The starting design is an antibody Fv directed at NA from Lawsonia intracellularis, and it sits on the target mainly through its heavy chain.

Target sequence: MFTFQQIFHSFIFSHIIALIDSSSVLIPTSKITIFDHTKWHLYETSTHCIKKYRKISSLIKNNDSIELKEYQSIKRNLILFLFSFSQTAPEIHSELVDTLKTFSYAILVDYRVPERNLDIPSFVINYGLFFCTAKKGFSFFQTFIKKNAIEGIIYTYSLNSILRKTICAGSITILCIQNIK

Starting design: VH: EVQLQESGPSLVKPSQTLSLTCSVTGDSIENIPLSWIRKFPGNKLEYMGYIISSRLKTYHPSLKSRISITRDTSKNQHYLQLSSVTTEDTATYYCANENLLYWGEGTLVTVSA VL: DIVLTQSPATLSVTPGDSVSLSCRASQSVKKKLHWYQQKSHESPRLLIKYASILESGIPSRFSGSGSGTDFTLSINSVETEDFGMYFCQQSYVRLTTFGGGTKLEIK

Here is the predicted structure of the unmutated complex.
């Protein structure tokens, strides 16, 4: 029997795969990097492994990890940031963006601010998803929302989003960012 | 397929407020940050500003005191308001997505007495 | 503001000729320079992105080159459908700017 968190993460990964598959951008799928904000490590994986395991904890267990400052890859193609900005302190977001910019592409999955503040279903869904899926970091989540969530990150750091999909009634956004040097 | 269509009055008097609508079909505007661009009679293009969300907007500094870009997700529409217009604001106005890949057809707005 | 200067302002050619259009930036935009075509009564159409990458659906007679401050759009064997305005656009800074345009006309 799967937990709600496992079902939710599998749902998120299905949308990431669909976004990659439908994109006209040539994103390499043989080598995908996942950032783990709790250990400050990078995990290399593939689209096949993501389809097979469909959650971060299983991907971490089945793939080698490298500390962020020790990571060295000749070819830095795609990195995934899964709820990394909502679950970290604002003062370290610049370091996450610096890491993001070393890759040709980044996919960010995180919460967005509901535009209809009078629409209780969107607000309830957003906070409900956080409480059902996260164990800690509510103060980081609140600060993240106050700073306009993931769209605030894109605005603050002038990131170039090339693809966008909003899911969960507008409470979560999946973004693809392309970095051209 | 995403389509953008501008609409609004084609004639505006000086000192009035120009108001335009960009209607979007094929996707939710929550997925489509939008830009406004205008082309002057001499074929000069000017980027006016963009909107990522109702709270996150950026305007060209020369227009910042006169421009407002808003949106309504329930109607799937974006709006441009430009106050205190002069004949120098006569142009064809376009809406386009964030990457300037998808453009509307454009609407000519003439400012004359 | 980053100023993009296009030259020539007007280019008169016969179909079948090969032409080059220039765009010069007032500061480096690296490879974040894009080319658009606009025919009469139409909206701008993206031709080349990131200096040299051909947009999907654009004929292979179009090509782009350059980096930093100097960029070139080339059209090999101009066809009658290619006449119109050509604009460069930089995305190096958020508030993008456009060049003044080059008019490609017959004869």
């Amino acid at each position: 029997m799967f937990t709600f968190q496992q079902i939710f993460h599998s749902f998120i990964f299905s949308h990431i795969i669909a976004l990659i598959d439908s994109s006209s951008v040539l994103i390499p799928t043989s080598k995908i990097t996942i950032f783990d904000h709790t250990k400050w490590h990078l995990y290399e994986t593939s689209t096949h492994c993501i389809k097979k395991y469909r959650k971060i904890s299983s991907l971490i267990k089945n793939n080698d990890s490298i500390e962020l400052k020790e990571y060295q890859s000749i070819k830095r193609n795609l990195i995934l940031f899964l709820f990394s900005f909502s679950q970290t302190a604002p003062e370290i977001h610049s370091e996450l963006v610096d890491t993001l910019k070393t890759f040709s592409y980044a996919i960010l999955v995180d919460y967005r601010v509901p535009e209809r503040n009078l629409d209780i279903p969107s607000f309830v869904i957003n906070y409900g998803l956080f409480f059902c899926t996260a164990k800690k970091g509510f103060s980081f989540f609140q600060t993240f929302i106050k700073k306009n969530a993931i769209e605030g990150i894109i605005y603050t750091y002038s990131l170039n989003s090339i693809l966008r999909k909003t899911i969960c009634a507008g409470s979560i956004t999946i973004l693809c960012i392309q970095n051209i040097k | 397929e995403v389509q953008l269509q501008e609409s609004g009055p084609s004639l505006v008097k000086p000192s009035q407020t120009l108001s335009l609508t960009c209607s979007v079909t094929g996707d939710s505007i929550e997925n489509i940050p939008l830009s406004w661009i205008r082309k002057f009679p001499g074929n000069k293009l000017e980027y006016m500003g963009y909107i990522i969300s109702s709270r996150l907007k950026t305007y060209h500094p020369s227009l910042k005191s006169r421009i407002s870009i808003t949106r309504d997700t329930s109607k799937n529409q974006h709006y441009l308001q430009l106050s205190s217009v002069t004949t120098e604001d006569t142009a064809t106005y376009y809406c386009a997505n964030e990457n300037l890949l998808y453009w509307g057809e454009g609407t000519l707005v003439t400012v004359s007495a | 503001d980053i100023v993009l200067t296009q030259s020539p302002a007007t280019l008169s050619v016969t179909p079948g000729d090969s032409v080059s259009l220039s765009c010069r930036a007032s500061q480096s935009v690296k490879k974040k320079l894009h080319w658009y075509q606009q025919k009469s009564h139409e909206s701008p159409r993206l031709l080349i992105k990131y200096a040299s990458i051909l947009e999907s659906g654009i004929p292979s007679r179009f090509s782009g080159s350059g980096s930093g401050t100097d960029f070139t759009l080339s059209i090999n064997s101009v066809e009658t459908e290619d006449f119109g305005m050509y604009f460069c656009q930089q995305s190096y800074v958020r508030l993008t700017t456009f060049g003044g345009g080059t008019k490609l006309e017959i004869k």

Heavy- and light-chain residues carry the prefixes H: and L:, target residues have none, and numbering runs sequentially along each chain. Every structure and outcome here comes from prediction, so effects on binding are informed guesses rather than measurements.

CDR-H2 lies against a target helix bearing Glu151 and Tyr155. CDR-H1 meets a strand at Arg164, Lys165 and Thr166, and reaches a charged loop at Arg112, where framework H:Arg71 pairs with Glu115. In CDR-H3, H:Glu98 forms a salt bridge with Arg164 and H:Asn99 hydrogen-bonds to the Ser161 backbone. The light chain adds L:Tyr50 against Ile180 and L:Arg94 beside Ser158.

The first design changes H:Ile52 to Arg, at a CDR-H2 position that packs against Glu151 and Tyr155. It ranks far worse than the start, and the complex can no longer be placed reliably. Although Glu151 offers an opposite charge, a long, charged side chain probably cannot be accommodated where a compact hydrocarbon meets the helix.

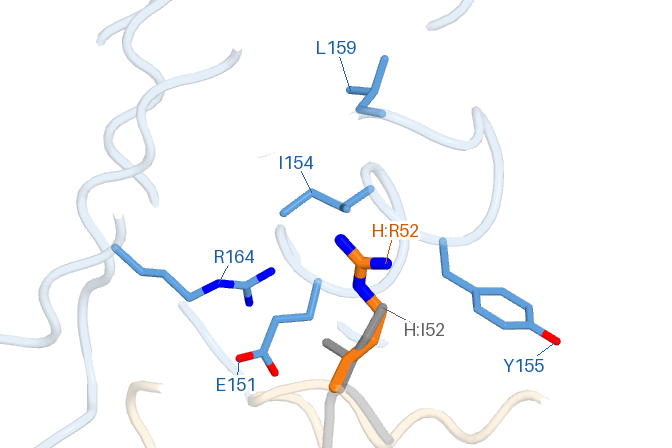
H:Ile52 to Arg, laid onto the starting pose near Glu151, Tyr155 and Arg164, with the old side chain gray, the new one orange and target residues blue. In every panel, a dashed line is a polar contact in that particular model; a bond that most other predictions lack is treated as absent in the text.

Next comes H:Ser54 to Pro, also in CDR-H2, where the serine hydrogen-bonds through its backbone to Glu115. The calculation favors this design, and it becomes the incumbent. Proline, which has no backbone NH to donate, rests against Glu115 instead, while L:Arg94 loses its contacts with Ser158 and the Ile154 backbone. The ring may stiffen the loop in a shape that suits the target, outweighing those losses.

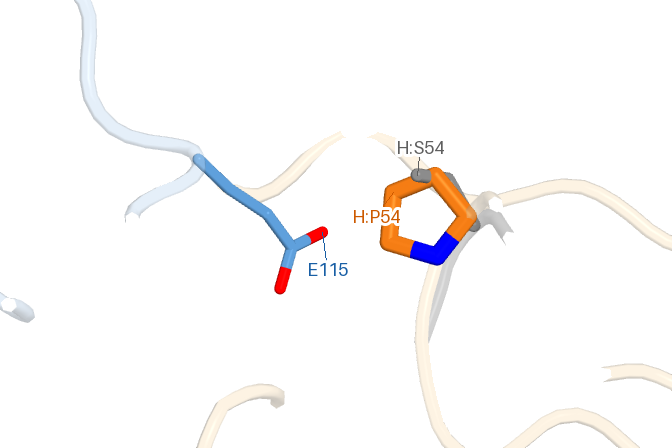
H:Ser54 to Pro, beside Glu115.

With the proline in place, H:Asn31 goes to Phe. This CDR-H1 asparagine lies against Arg164 and Lys165 and hydrogen-bonds to the Thr166 backbone. The design is expected to be a much weaker binder, and no trustworthy pose emerges. A phenyl ring cannot supply that hydrogen bond and is probably too bulky for this polar stretch of strand.

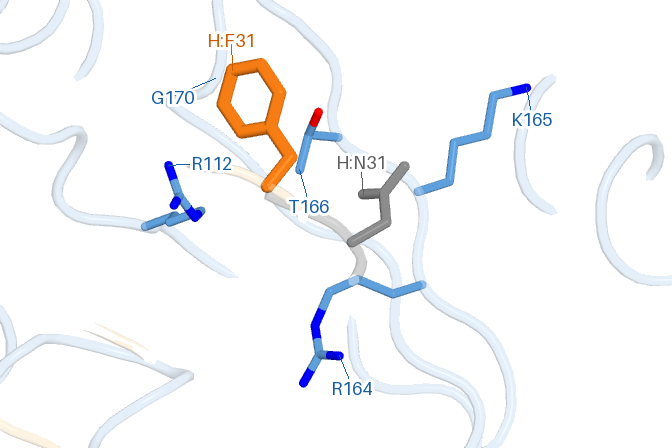
H:Asn31 to Phe, near Arg164, Lys165 and Thr166.

The neighboring replacement is H:Glu30 to Ser. In the incumbent, the glutamate packs and forms salt bridges with both Arg112 and Arg116, hydrogen-bonds to Thr166, and sits close to the like-charged Glu115. The result ranks far worse. Serine touches only Thr166, and a hydrogen bond from H:Thr58 to Tyr155 also disappears. Charge and bulk are removed together, so this design alone cannot say which matters.

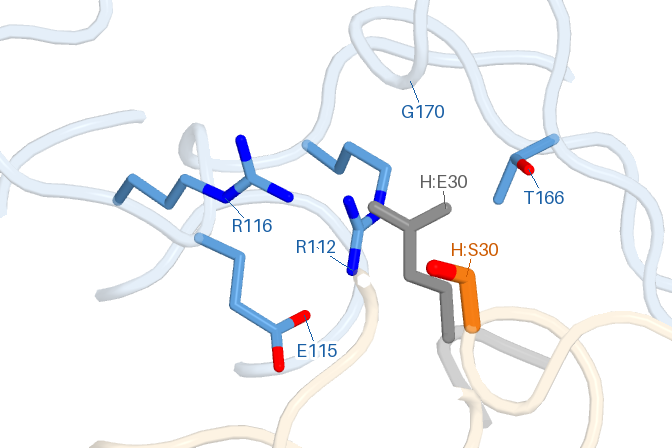
H:Glu30 to Ser, among Arg112, Glu115, Arg116 and Thr166.

H:Glu30 to Leu replaces the same arginine-pairing glutamate with a hydrocarbon. It ranks about level with the incumbent, which is kept. Leucine also contacts only Thr166, and H:Thr73 comes away from Glu115, so the contacts do not readily explain its advantage over serine. The salt bridges appear dispensable if enough side chain remains, perhaps because losing them also relieves repulsion from Glu115.

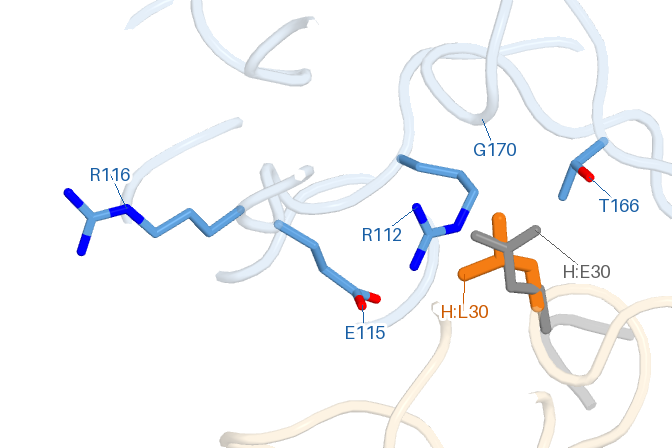
H:Glu30 to Leu, with Arg112, Glu115, Arg116 and Thr166.

Back in CDR-H2, H:Leu56 to Ser alters a residue that lies across Asn148, Glu151 and Tyr155. The calculation strongly disfavors it and finds no dependable arrangement of the complex. A small hydroxyl side chain presumably leaves bare the helix surface that leucine covers.

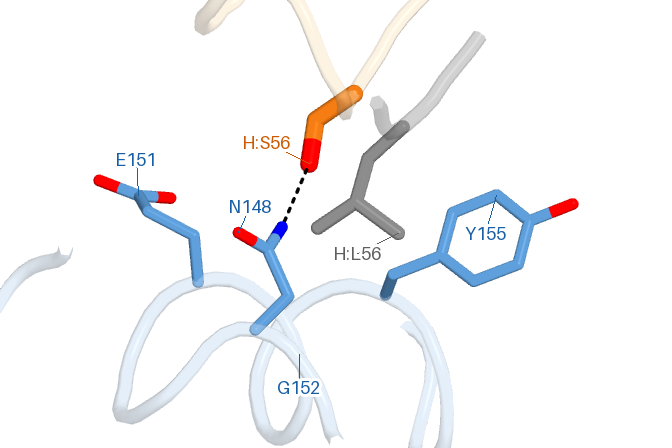
H:Leu56 to Ser, facing Asn148, Glu151 and Tyr155.

H:Leu56 to Met puts an unbranched hydrophobic chain at that same three-residue contact. This design ranks far worse. Methionine keeps all three partners and adds Gly152, though H:Thr58 loses its hydrogen bond to Tyr155. These changes hardly account for so large a drop, but leucine's branched, less flexible shape may matter as much as its hydrophobicity.

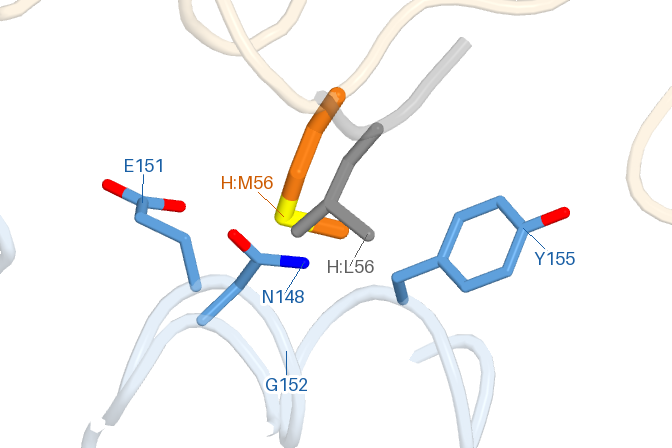
H:Leu56 to Met, against Asn148, Glu151, Gly152 and Tyr155.

H:Ile52 to Leu swaps one isomer for another against Glu151 and Tyr155. The design is expected to be a stronger binder and takes over as the incumbent, carrying H:Pro54 with it. Leucine retains both contacts and reaches Ile154, while H:Ser53 now settles against Glu151. Moving the branch one carbon outward seems to fit the helix better without adding volume or charge.

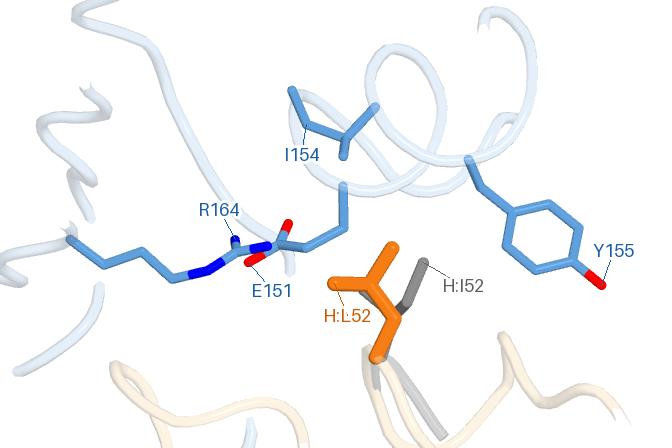
H:Ile52 to Leu, with Glu151, Ile154, Tyr155 and Arg164.

On this background, H:Asn31 to Glu changes the residue that rests on Arg164 and Lys165 and bonds to the Thr166 backbone. It ranks worse and is dropped. Glutamate preserves those contacts and adds a further hydrogen bond to Thr166, but H:Glu30 loses its own bond to that threonine. No salt bridge forms with either basic neighbor, so the longer side chain may bring the cost of a charge without a compensating partner.

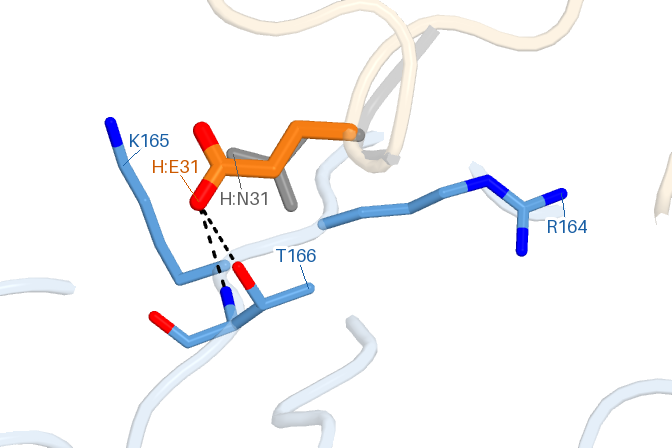
H:Asn31 to Glu, beside Arg164, Lys165 and Thr166.

H:Glu30 to Leu now returns alongside H:Leu52, again replacing the partner of Arg112, Arg116 and Thr166. The calculation is essentially indifferent, and the glutamate stays. This time leucine packs against Arg112, H:Asn31 gains a hydrogen bond to Thr166, and H:Thr73 again leaves Glu115. Similar outcomes on two backgrounds suggest that nonpolar bulk can stand in for the charge here.

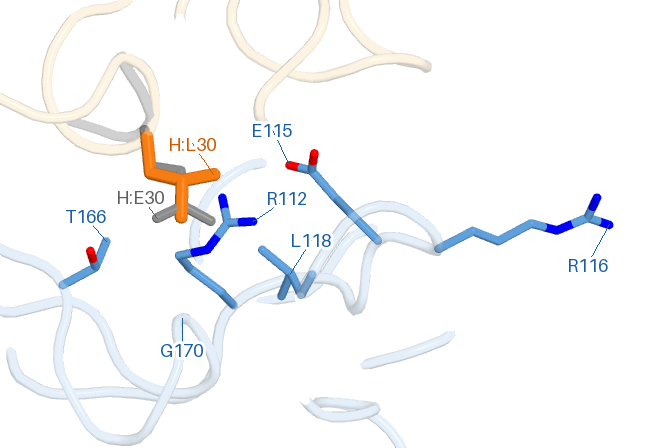
H:Glu30 to Leu, near Arg112, Arg116, Leu118 and Thr166.

In CDR-L2, L:Ile53 to Gln changes a residue that only grazes Ile180. The ranking is about the same, and the replacement is not retained. Glutamine makes no consistent contact with the target, as might be expected at a rim position that probably contributes little.

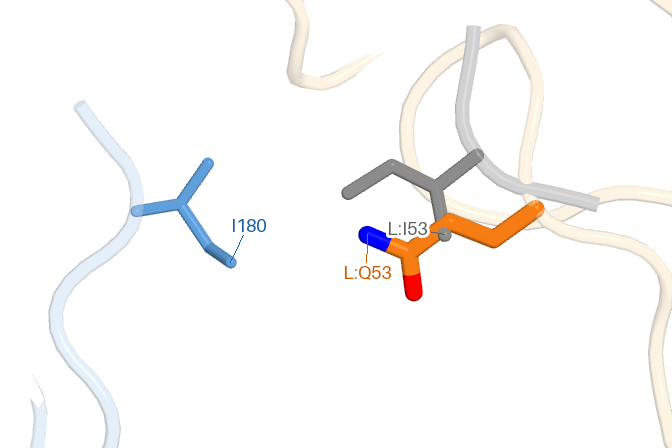
L:Ile53 to Gln, near Ile180.

H:Leu52 to Phe enlarges the side chain lying on Glu151, Ile154 and Tyr155. The design is strongly disfavored by the calculation. The ring keeps those partners and extends to Arg164, but H:Glu30 loses its salt bridge to Arg116, H:Ser53 leaves Glu151, and H:Asn99 loses its bond to the Ser161 backbone. Losses across all three heavy-chain loops suggest that the ring overfills the space and pushes the interface apart.

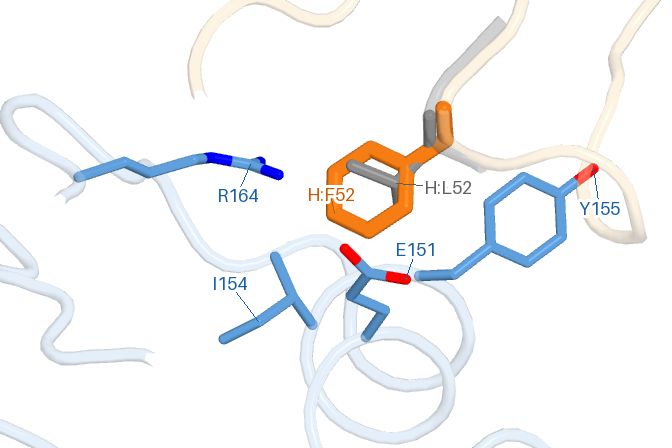
H:Leu52 to Phe, among Glu151, Ile154, Tyr155 and Arg164.

H:Glu30 to Asp shortens by one carbon the acid that bridges Arg112 and Arg116. It is expected to bind more weakly than the incumbent. Aspartate still pairs with Arg112 and stays near Glu115, but it misses Arg116 and merely packs against Thr166, to which H:Asn31 gains a hydrogen bond. Taken with serine and leucine, this suggests that the position needs sufficient size more than it needs negative charge.

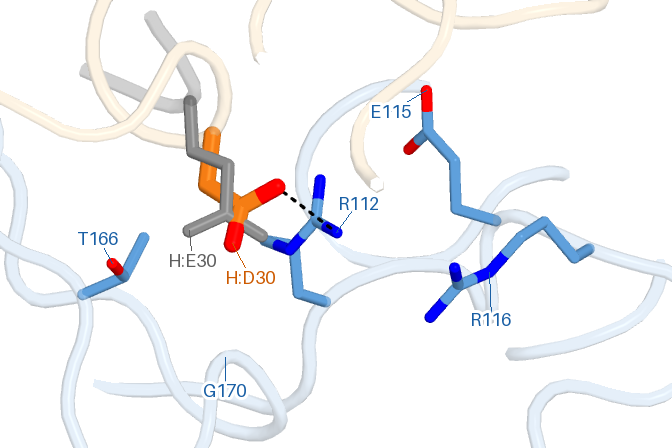
H:Glu30 to Asp, with Arg112, Glu115, Arg116 and Thr166.

H:Leu56 to Lys introduces a positive charge where leucine covers Asn148, Glu151 and Tyr155. It ranks far worse, and the position of the Fv on the target becomes uncertain. Any attraction to Glu151 seems insufficient, which fits the idea that this spot needs leucine's compact, branched, nonpolar shape.

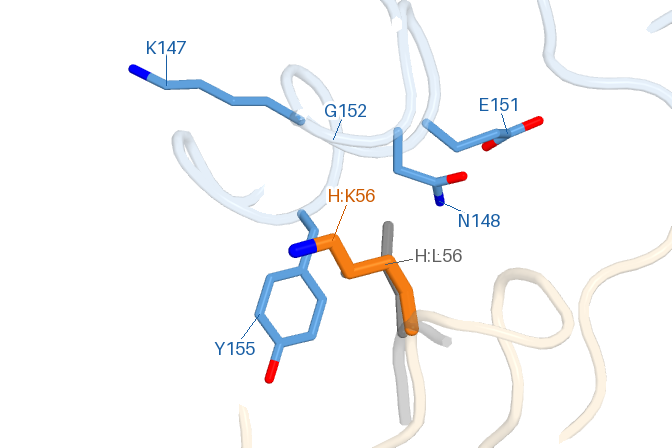
H:Leu56 to Lys, near Lys147, Asn148, Glu151 and Tyr155.

H:Leu52 to Thr places a smaller, partly polar residue at the contact with Glu151, Ile154 and Tyr155. The calculation disfavors it. Threonine only brushes Glu151 and Arg164, H:Ser53 leaves Glu151, and both H:Lys57 and H:Thr58 lose hydrogen bonds to Tyr155. New contacts from H:Glu30 and H:Asn31 to Thr166 do not make up the difference. Underfilling this space appears to loosen CDR-H2 from the helix.

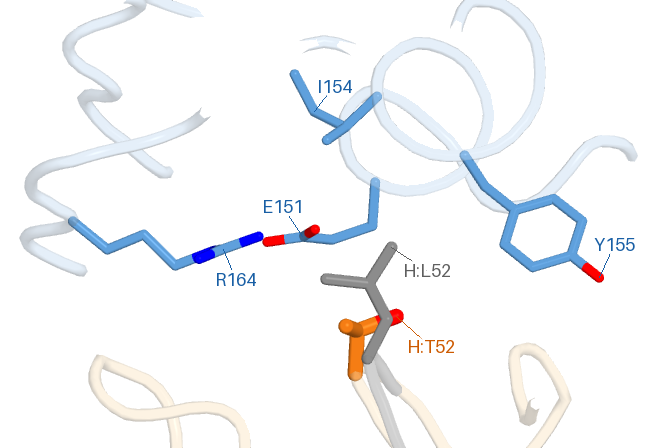
H:Leu52 to Thr, with Glu151, Ile154, Tyr155 and Arg164.

In CDR-L1, L:Lys31 to Trp replaces a residue in marginal contact with Lys181. The design ranks about even with the incumbent, which stands. Tryptophan does pack against Ile180, but a contact at this edge apparently adds little.

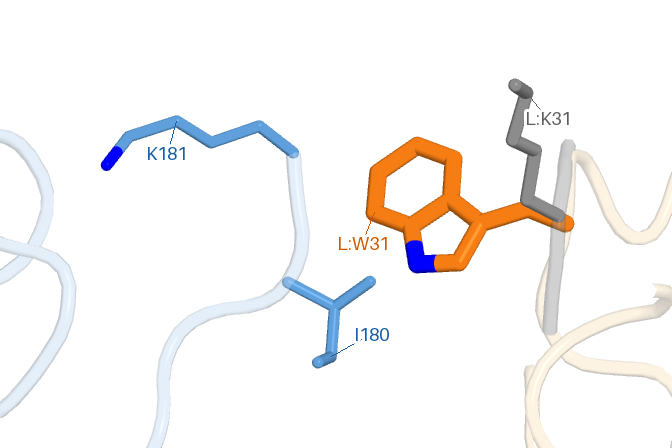
L:Lys31 to Trp, beside Ile180 and Lys181.

The best design overall therefore carries two replacements, H:Ser54 to Pro and H:Ile52 to Leu. It is expected to be a stronger binder than the start, with moderate confidence in the modelled interface.

Final design: VH: EVQLQESGPSLVKPSQTLSLTCSVTGDSIENIPLSWIRKFPGNKLEYMGYILSPRLKTYHPSLKSRISITRDTSKNQHYLQLSSVTTEDTATYYCANENLLYWGEGTLVTVSA VL: DIVLTQSPATLSVTPGDSVSLSCRASQSVKKKLHWYQQKSHESPRLLIKYASILESGIPSRFSGSGSGTDFTLSINSVETEDFGMYFCQQSYVRLTTFGGGTKLEIK

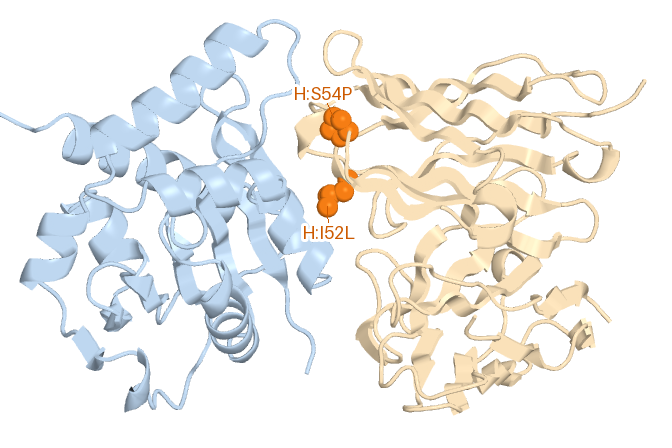
The whole final complex, with the target pale blue, the binder pale orange, and H:Leu52 and H:Pro54 as orange spheres.

What the predictions favor against this target is, above all, a close fit of CDR-H2 to the helix at Glu151, Ile154 and Tyr155. Leucine is the preferred residue of those tried at both H:52 and H:56, and proline is favored over serine at H:54, next to Glu115. Avoid positive charges aimed at Glu151, small polar residues at either leucine, an aromatic ring at H:52 and methionine at H:56, even where the larger residues add contacts.

In CDR-H1, the predictions favor the small, neutral asparagine at H:31, bonded to the Thr166 backbone, over phenylalanine or glutamate. At H:30, facing Arg112 and Arg116, glutamate and leucine fare about equally, while the shorter aspartate and especially serine fall behind. The light-chain rim at L:31 and L:53 tolerates the replacements tried but shows no predicted gain. The contacts of H:Glu98 with Arg164, H:Asn99 with Ser161 and H:Arg71 with Glu115 are present in both the starting and final models, though their importance remains untested.